# Antibody mutations at the surface of an M67 family peptidase

The antibody Fv covered the end of a helix and several neighbouring loops on its target, a bacterial M67 family peptidase. This surface mixed nonpolar side chains with exposed backbone and a few charges.

Target sequence: MIEIPKNIYEEMISYVRSKLPNEACGILAGTDNCVKRIYKMRNVDESPESYLMDPHEQIRVMKDIRENDMKMLAIFHSHPYTPARPSEKDINMAFYDDVHYIIISFMTNIPDVKAFKIIEKTTTMEKIIIKD

Starting antibody: VH: DVQLQESGPSLVKPSQTLSLTCSVTGDSGSVYLWSWIRKFPGNRLEYMGYVNDGDSTYYNPSLKSRISITRDTSKNQYYLDLNSVTTEDTATYYCANTIGGYWGQGTLVTVSA VL: DIVLTQSPATLSVTPGNSVSLSCRASQSVKSLLHWYQQKSHESPRLLIKAAGYLESGIPSRFSGSGSGTDFTLSINSVETEDFGMYFCQQVYIGHSTFGGGTKLEIK

A model of the two together, with the target as the first chain:
């Protein structure tokens, strides 16, 4: 499970909305499964059906995470037109066993947000706790 | 529930600017992609463009020099301006959210001398 | 522009029979194709999102399939309220495009 402060949760939703109809992506970092910081990442694919985080931004973000004694807790991305579940591409590109993969779907007018662990291409749903 | 309603002139003279307003009522926070679409006589649909929540726009290349789409979130409204119209711009104009499938009822605009 | 070609232009059917409507894209749109119904003097009504996801409130006799360039809308046991125009829309390329439509009419 992953705990996300309400203000960071709302910022994540607002960010991915602002990039529609393209997929948007980013990183959530913190300690002990408690998110402390959001990193909004450029999607170099500029596509409504795929994403790739900018490699130069990713390097800078991972350095900042380490310098602040945090861990990467989640990678998030959006699905403008499809459900909140990992696609085959999402599963094949999931290289981190110890990270939550968060998917925000806009398939309906109310965003559907789900978290997953993806280990050896096996997907398990995870709980999100929003903290006030 | 989200409702979209077009308003503006039904008759515009050639060379003028066509200006339309879309008013959004109900759960306006559910409209993510603020779009304009038109239907010509003969049932051809044309996607005109959008503005998103980040104020980024995309315009149909066939209209790019003539079209502007803007929004005012304080009024829950967004707007179409189409410059230098001709009789070929006669159509029913719809505001729509193509992500959520919400369409207004449409407004017929005739371009005639 | 991605050109969407719908066929047939007109499809005549006796109520109770099943039909399939075709939409072919000039290049791959992945699964990002929507289907709409439009009756006379009404706004388009979304039926299917992203090739195969049935919109809430649409009868289960409607279904969609396909990916890439070839897409099908199927209506099992056509009812009298189903007659009208059907359009496909691709949402893969930014400005989006629509097909020319298929008219479904009573035989």

All structures and binding effects described here were computed, and none was measured at the bench. Antibody residues carry H: or L: for the heavy or light chain and are numbered sequentially along each; target residues have no prefix.

Initially, the heavy chain lay over Arg17 to Pro21 and the loop around Asn109, while the light chain covered Pro48, Glu49, Tyr81, Pro83 and Met107. Each variant was made from the best design so far, the incumbent, and compared with it.

1. H:G100L + L:L32A + L:I93S was expected to hurt greatly. H:Leu100 reached Thr108 and Asn109, but shortening L:Leu32 exchanged its packing against Pro48, Glu49 and Tyr81 for a backbone hydrogen bond to Glu49. The new contacts perhaps could not repay the lost nonpolar cover. L:93 made no steady contact in either form.

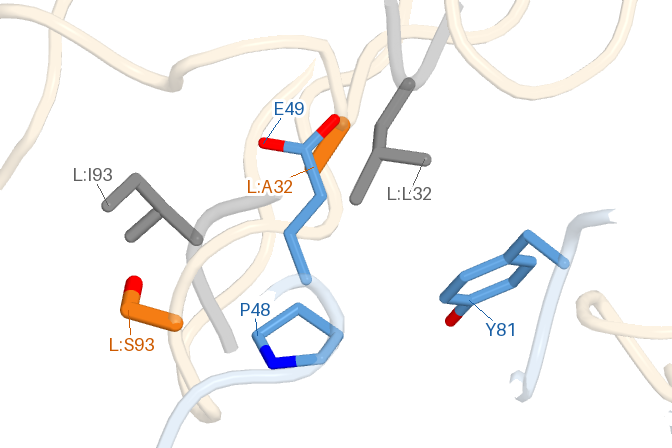
L:L32A and L:I93S are shown with Pro48, Glu49 and Tyr81, with old side chains gray, new ones orange and target residues blue. These views use one predicted model apiece and draw its polar contacts as dashes; the text follows the consensus of the predictions, so the two can differ.

2. With L:H95N + L:S96H, the modelled interaction got stronger, and this became the incumbent. L:His96 rested against Pro21, which serine had not reached, while L:95 stayed off the target. H:Ser30 also gained a hydrogen bond to the Asn109 backbone. Rings sit well against proline, although neither mutation was tested alone.

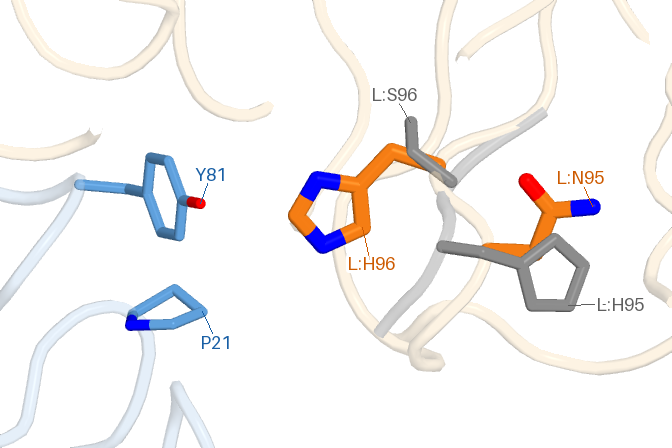
L:S96H and L:H95N are shown with Pro21 and Tyr81.

3. The predicted effect of H:G29S + L:L32A + L:V91L was strongly negative. H:Ser29 kept the backbone hydrogen bond to Arg17, and L:Leu91 added one to Tyr81. L:Ala32 still touched Tyr81 and bonded to Glu49 but lost Pro48, again suggesting that leucine's bulk mattered.

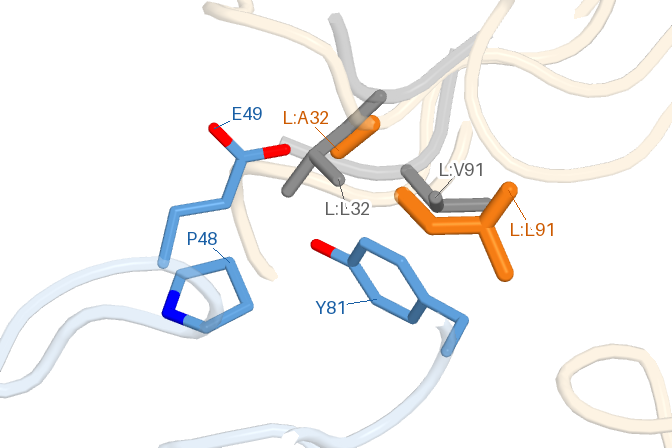
L:L32A and L:V91L appear with Pro48, Glu49 and Tyr81.

4. H:N52Y + H:Y102W + L:Y53F made the modelled interaction much weaker. The antibody could not be placed reliably, so its new contacts were unknown. H:Asn52 had hydrogen-bonded to the backbone of Ser18 and Leu20, a close fit that a bulky ring may have disrupted. The replaced tyrosines had contacted Asn109, Pro83 and Met107.

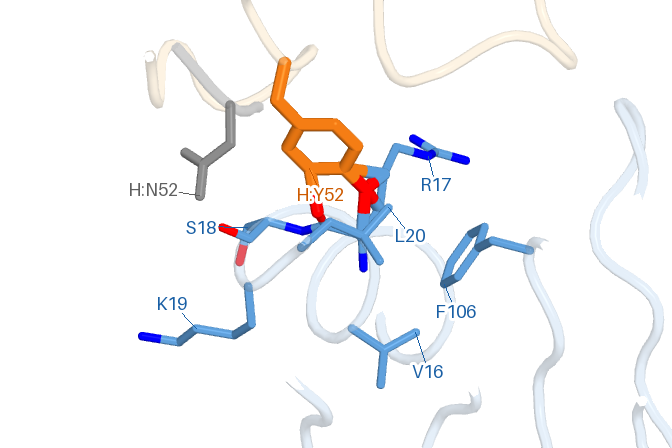
H:N52Y appears with Val16 through Leu20 and Phe106.

5. H:Y50L + H:G54D + H:Y102R was expected to hurt badly. H:Leu50 lost the ring contact with Pro21, H:Asp54 found no steady partner, and H:Arg102 only grazed Asn109, to which tyrosine had hydrogen-bonded. The antibody also shifted and H:Tyr32 left Leu20, so the damage was hard to localize.

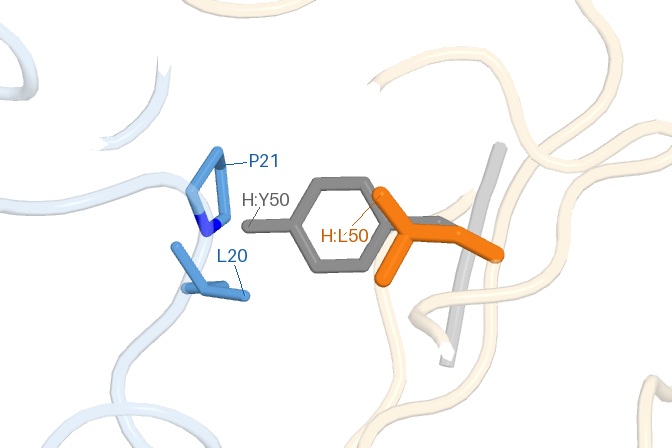
H:Y50L is shown with Leu20 and Pro21.

6. For H:G29Q + H:T98P + H:I99M, the predicted effect was negative. H:Gln29 still bonded to Arg17, and H:Met99 kept Leu20 and Tyr81 while trading Phe106 for Pro80. H:Pro98 made no steady contact. Proline may have strained CDR-H3, or flexible methionine may have fitted less snugly than branched isoleucine.

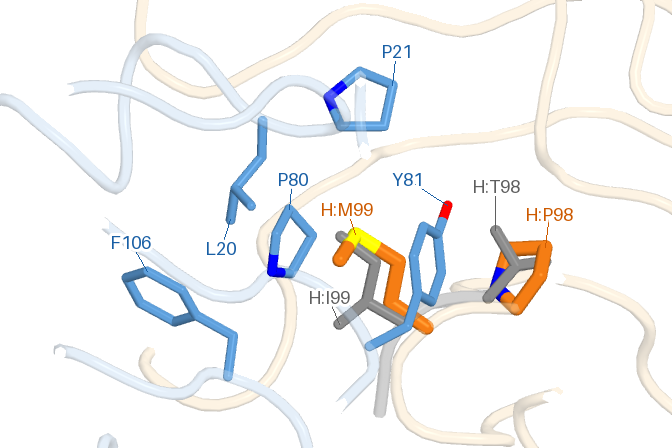
H:I99M and H:T98P appear with Leu20, Pro80, Tyr81 and Phe106.

7. H:G29S + H:G100N + L:G94K was expected to help and became the incumbent. Where glycine had merely brushed Asn109, H:Asn100 formed a hydrogen bond, and H:Tyr32 gained one to the Ile110 backbone, although H:Ser30 lost its bond to Asn109. H:Ser29 held Arg17 as before, and L:Lys94 made no steady contact. The small amide was a plausible but unproven contributor.

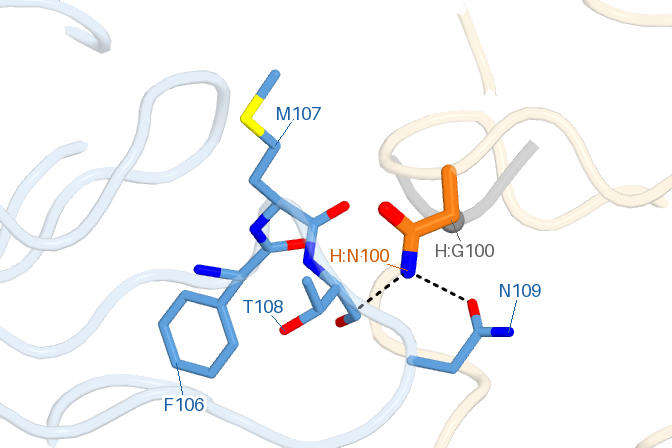
H:G100N is shown with Phe106 through Asn109.

8. The modelled interaction got weaker with L:A50G + L:Y53H + L:Y92N. L:Gly50 lost a faint contact with Tyr81, and L:Asn92 gave up tyrosine's packing against Glu49, only skimming Pro48. L:His53 retained Pro83 and Met107. Every replacement was smaller, which probably thinned the light chain's coverage.

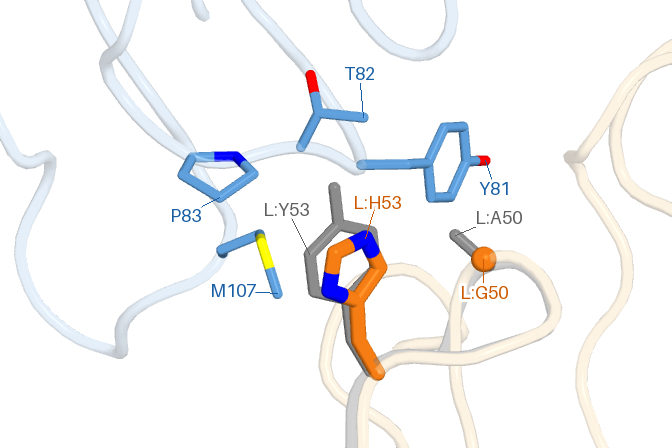
L:Y53H and L:A50G appear with Tyr81, Pro83 and Met107.

9. H:N52D + L:H96Y had a strongly negative predicted effect. No dependable binding geometry emerged, leaving the fate of the Ser18, Leu20 and Pro21 contacts unknown. Aspartate resembles asparagine in shape but is charged and lacks its hydrogen-bond donor, so it may have been a poor partner for backbone carbonyls.

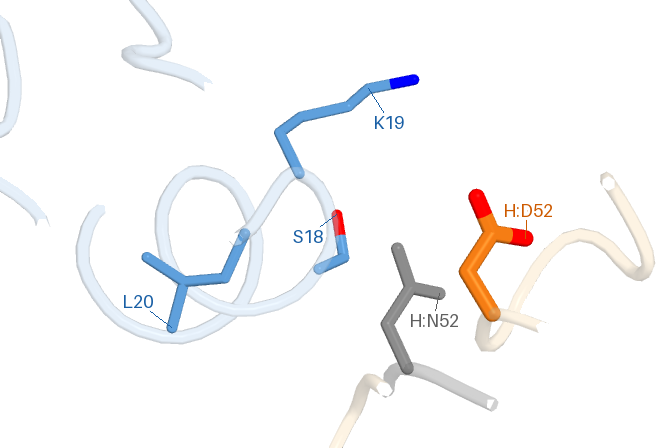
H:N52D is shown with Ser18, Lys19 and Leu20.

10. The predicted effect of H:S56D + H:T98G + L:V91L was positive, giving a new incumbent. Locally, little changed: H:Asp56 just reached Ser18, H:Gly98 still grazed Tyr81, and L:Leu91 leaned on that ring as valine had. Elsewhere, H:Asn100 bonded to the Phe106 backbone and H:Tyr32 settled against Asn109, which H:Tyr102 released. Glycine may have let CDR-H3 rearrange, but the contacts singled out no mutation.

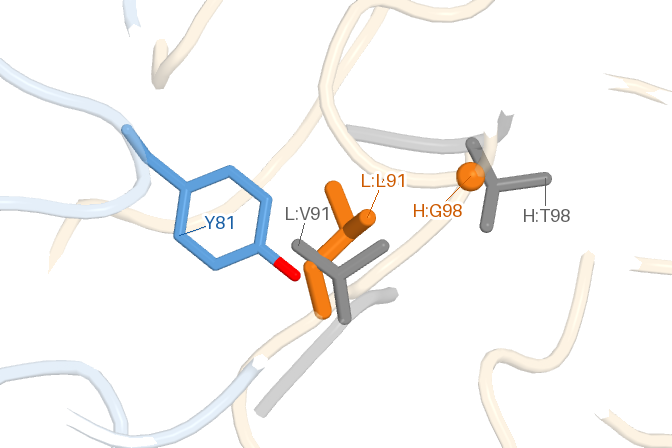
L:V91L and H:T98G appear with Tyr81.

11. H:S30A + H:L33P + L:L91M left the modelled interaction far weaker. H:Ala30 lost Asn109, while H:Pro33 touched Leu20 as well as Pro21 and L:Met91 kept Tyr81. Despite new hydrogen bonds elsewhere, the backbones of H:Ser29 and H:Val31 released Arg17, and H:Tyr32 left Leu20. Proline had possibly distorted CDR-H1.

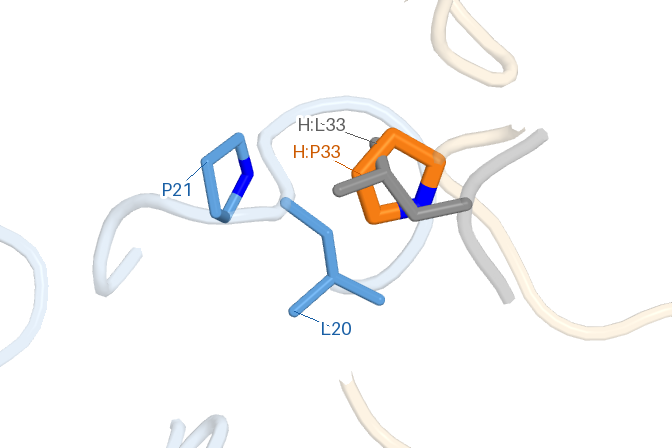
H:L33P is shown with Leu20 and Pro21.

12. H:N52K + L:K94N + L:H96W was expected to hurt severely. H:Lys52 preserved the bonds to Ser18 and Leu20, L:Trp96 stayed on Pro21, and L:Asn94 lost only a glancing contact with Asn22. However, H:Tyr50 lost Pro21, H:Ser29 lost Arg17 and H:Tyr32 lost Pro111, suggesting that the larger side chains displaced their neighbours.

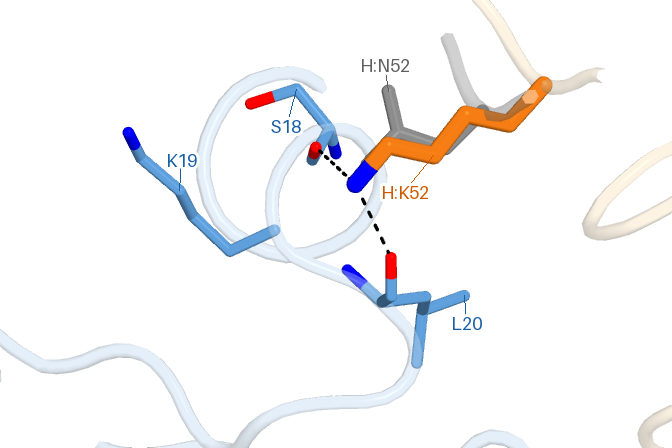
H:N52K appears with Ser18, Lys19 and Leu20.

13. For H:S29G + L:I93S, the predicted effect was about neutral, and the incumbent stayed. H:29 bonded to Arg17 through its backbone, which glycine also supplied, and L:93 remained without a steady partner. L:His96 slipped off Pro21 at no evident cost, so that contact seemed dispensable here.

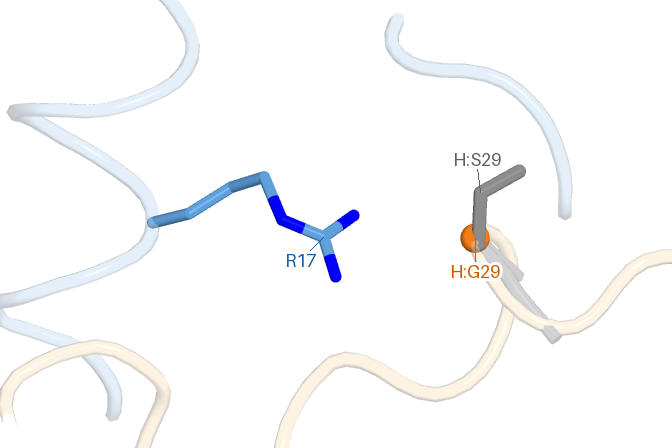
H:S29G is shown with Arg17.

14. With H:N100Q + L:L32A + L:H96S, the modelled interaction got much weaker. The longer H:Gln100 kept Phe106 and added hydrogen bonds to the Met107 and Thr108 backbone. However, L:Ala32 lost Pro48 and Tyr81 while bonding to Glu49, and L:Ser96 lost Pro21. Extra polar contacts apparently failed to offset the lost packing.

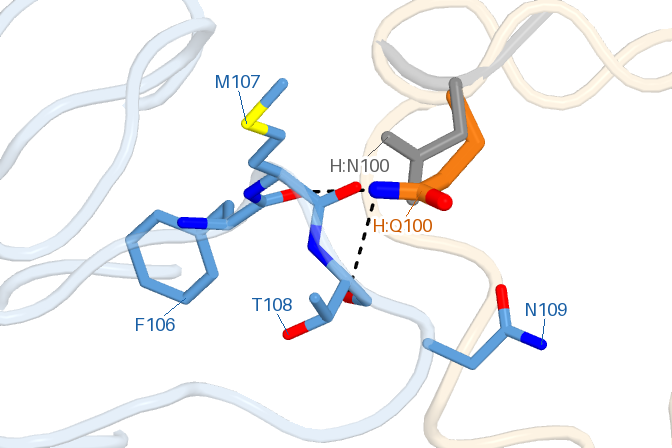
H:N100Q appears with Phe106 through Asn109.

15. H:S30R + H:D53G + H:G54L had a large negative predicted effect. H:Arg30 extended to Ile110 and H:Leu54 lay against Ser18 and Lys19, but removing H:Asp53 abolished the salt bridge to Arg17. The CDR-H1 backbone also let go of that arginine, hinting that aspartate had helped position it.

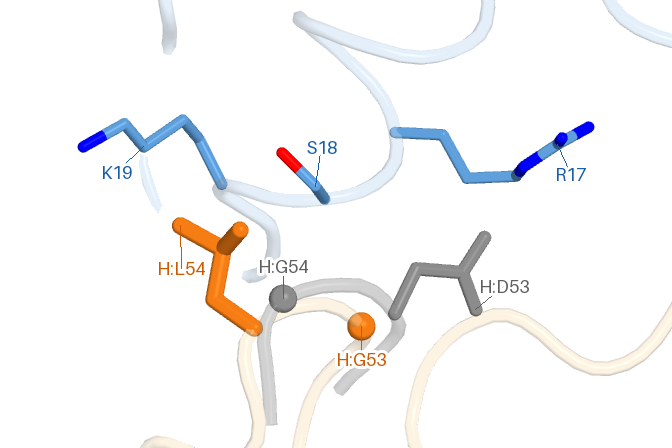
H:D53G and H:G54L are shown with Arg17, Ser18 and Lys19.

The best design was variant 10, which also carried the mutations of variants 2 and 7. Its interface was modelled with confidence, and its predicted interaction was far stronger than the starting antibody's.

Final antibody: VH: DVQLQESGPSLVKPSQTLSLTCSVTGDSSSVYLWSWIRKFPGNRLEYMGYVNDGDDTYYNPSLKSRISITRDTSKNQYYLDLNSVTTEDTATYYCANGINGYWGQGTLVTVSA VL: DIVLTQSPATLSVTPGNSVSLSCRASQSVKSLLHWYQQKSHESPRLLIKAAGYLESGIPSRFSGSGSGTDFTLSINSVETEDFGMYFCQQLYIKNHTFGGGTKLEIK

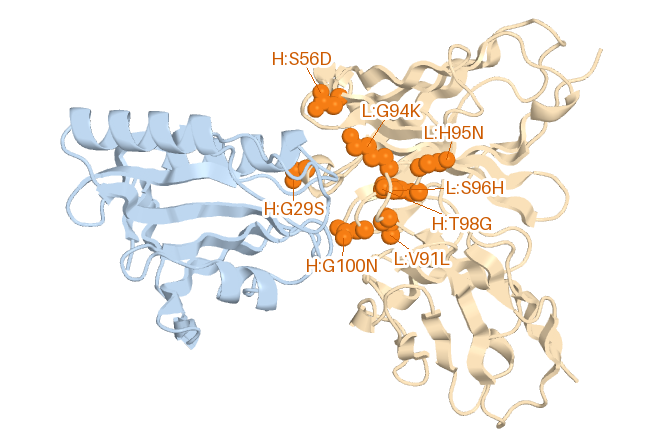
The final complex is shown with the target pale blue, the antibody pale orange and side chains that differ from the start as orange spheres.

Because mutations always came in groups, the preferences at single positions remain inferences. At the helix end, the predictions favored an acidic H:Asp53 and the CDR-H1 backbone around Arg17, with a compact amide, H:Asn52, facing the target backbone. Across Leu20, Pro21, Pro48 and Tyr81, they favored aromatic or branched nonpolar side chains: H:Tyr32, H:Leu33, H:Tyr50, H:Ile99, L:Leu32 and L:Leu91. H:Asn100 offered a suitable polar partner for the Phe106 loop.

The predictions disfavored variants that trimmed L:32 to alanine, put bulk or charge at H:52, placed proline at H:33 or H:98, or removed the salt bridge. Above all, they favored preserving existing packing over trading it for extra hydrogen bonds.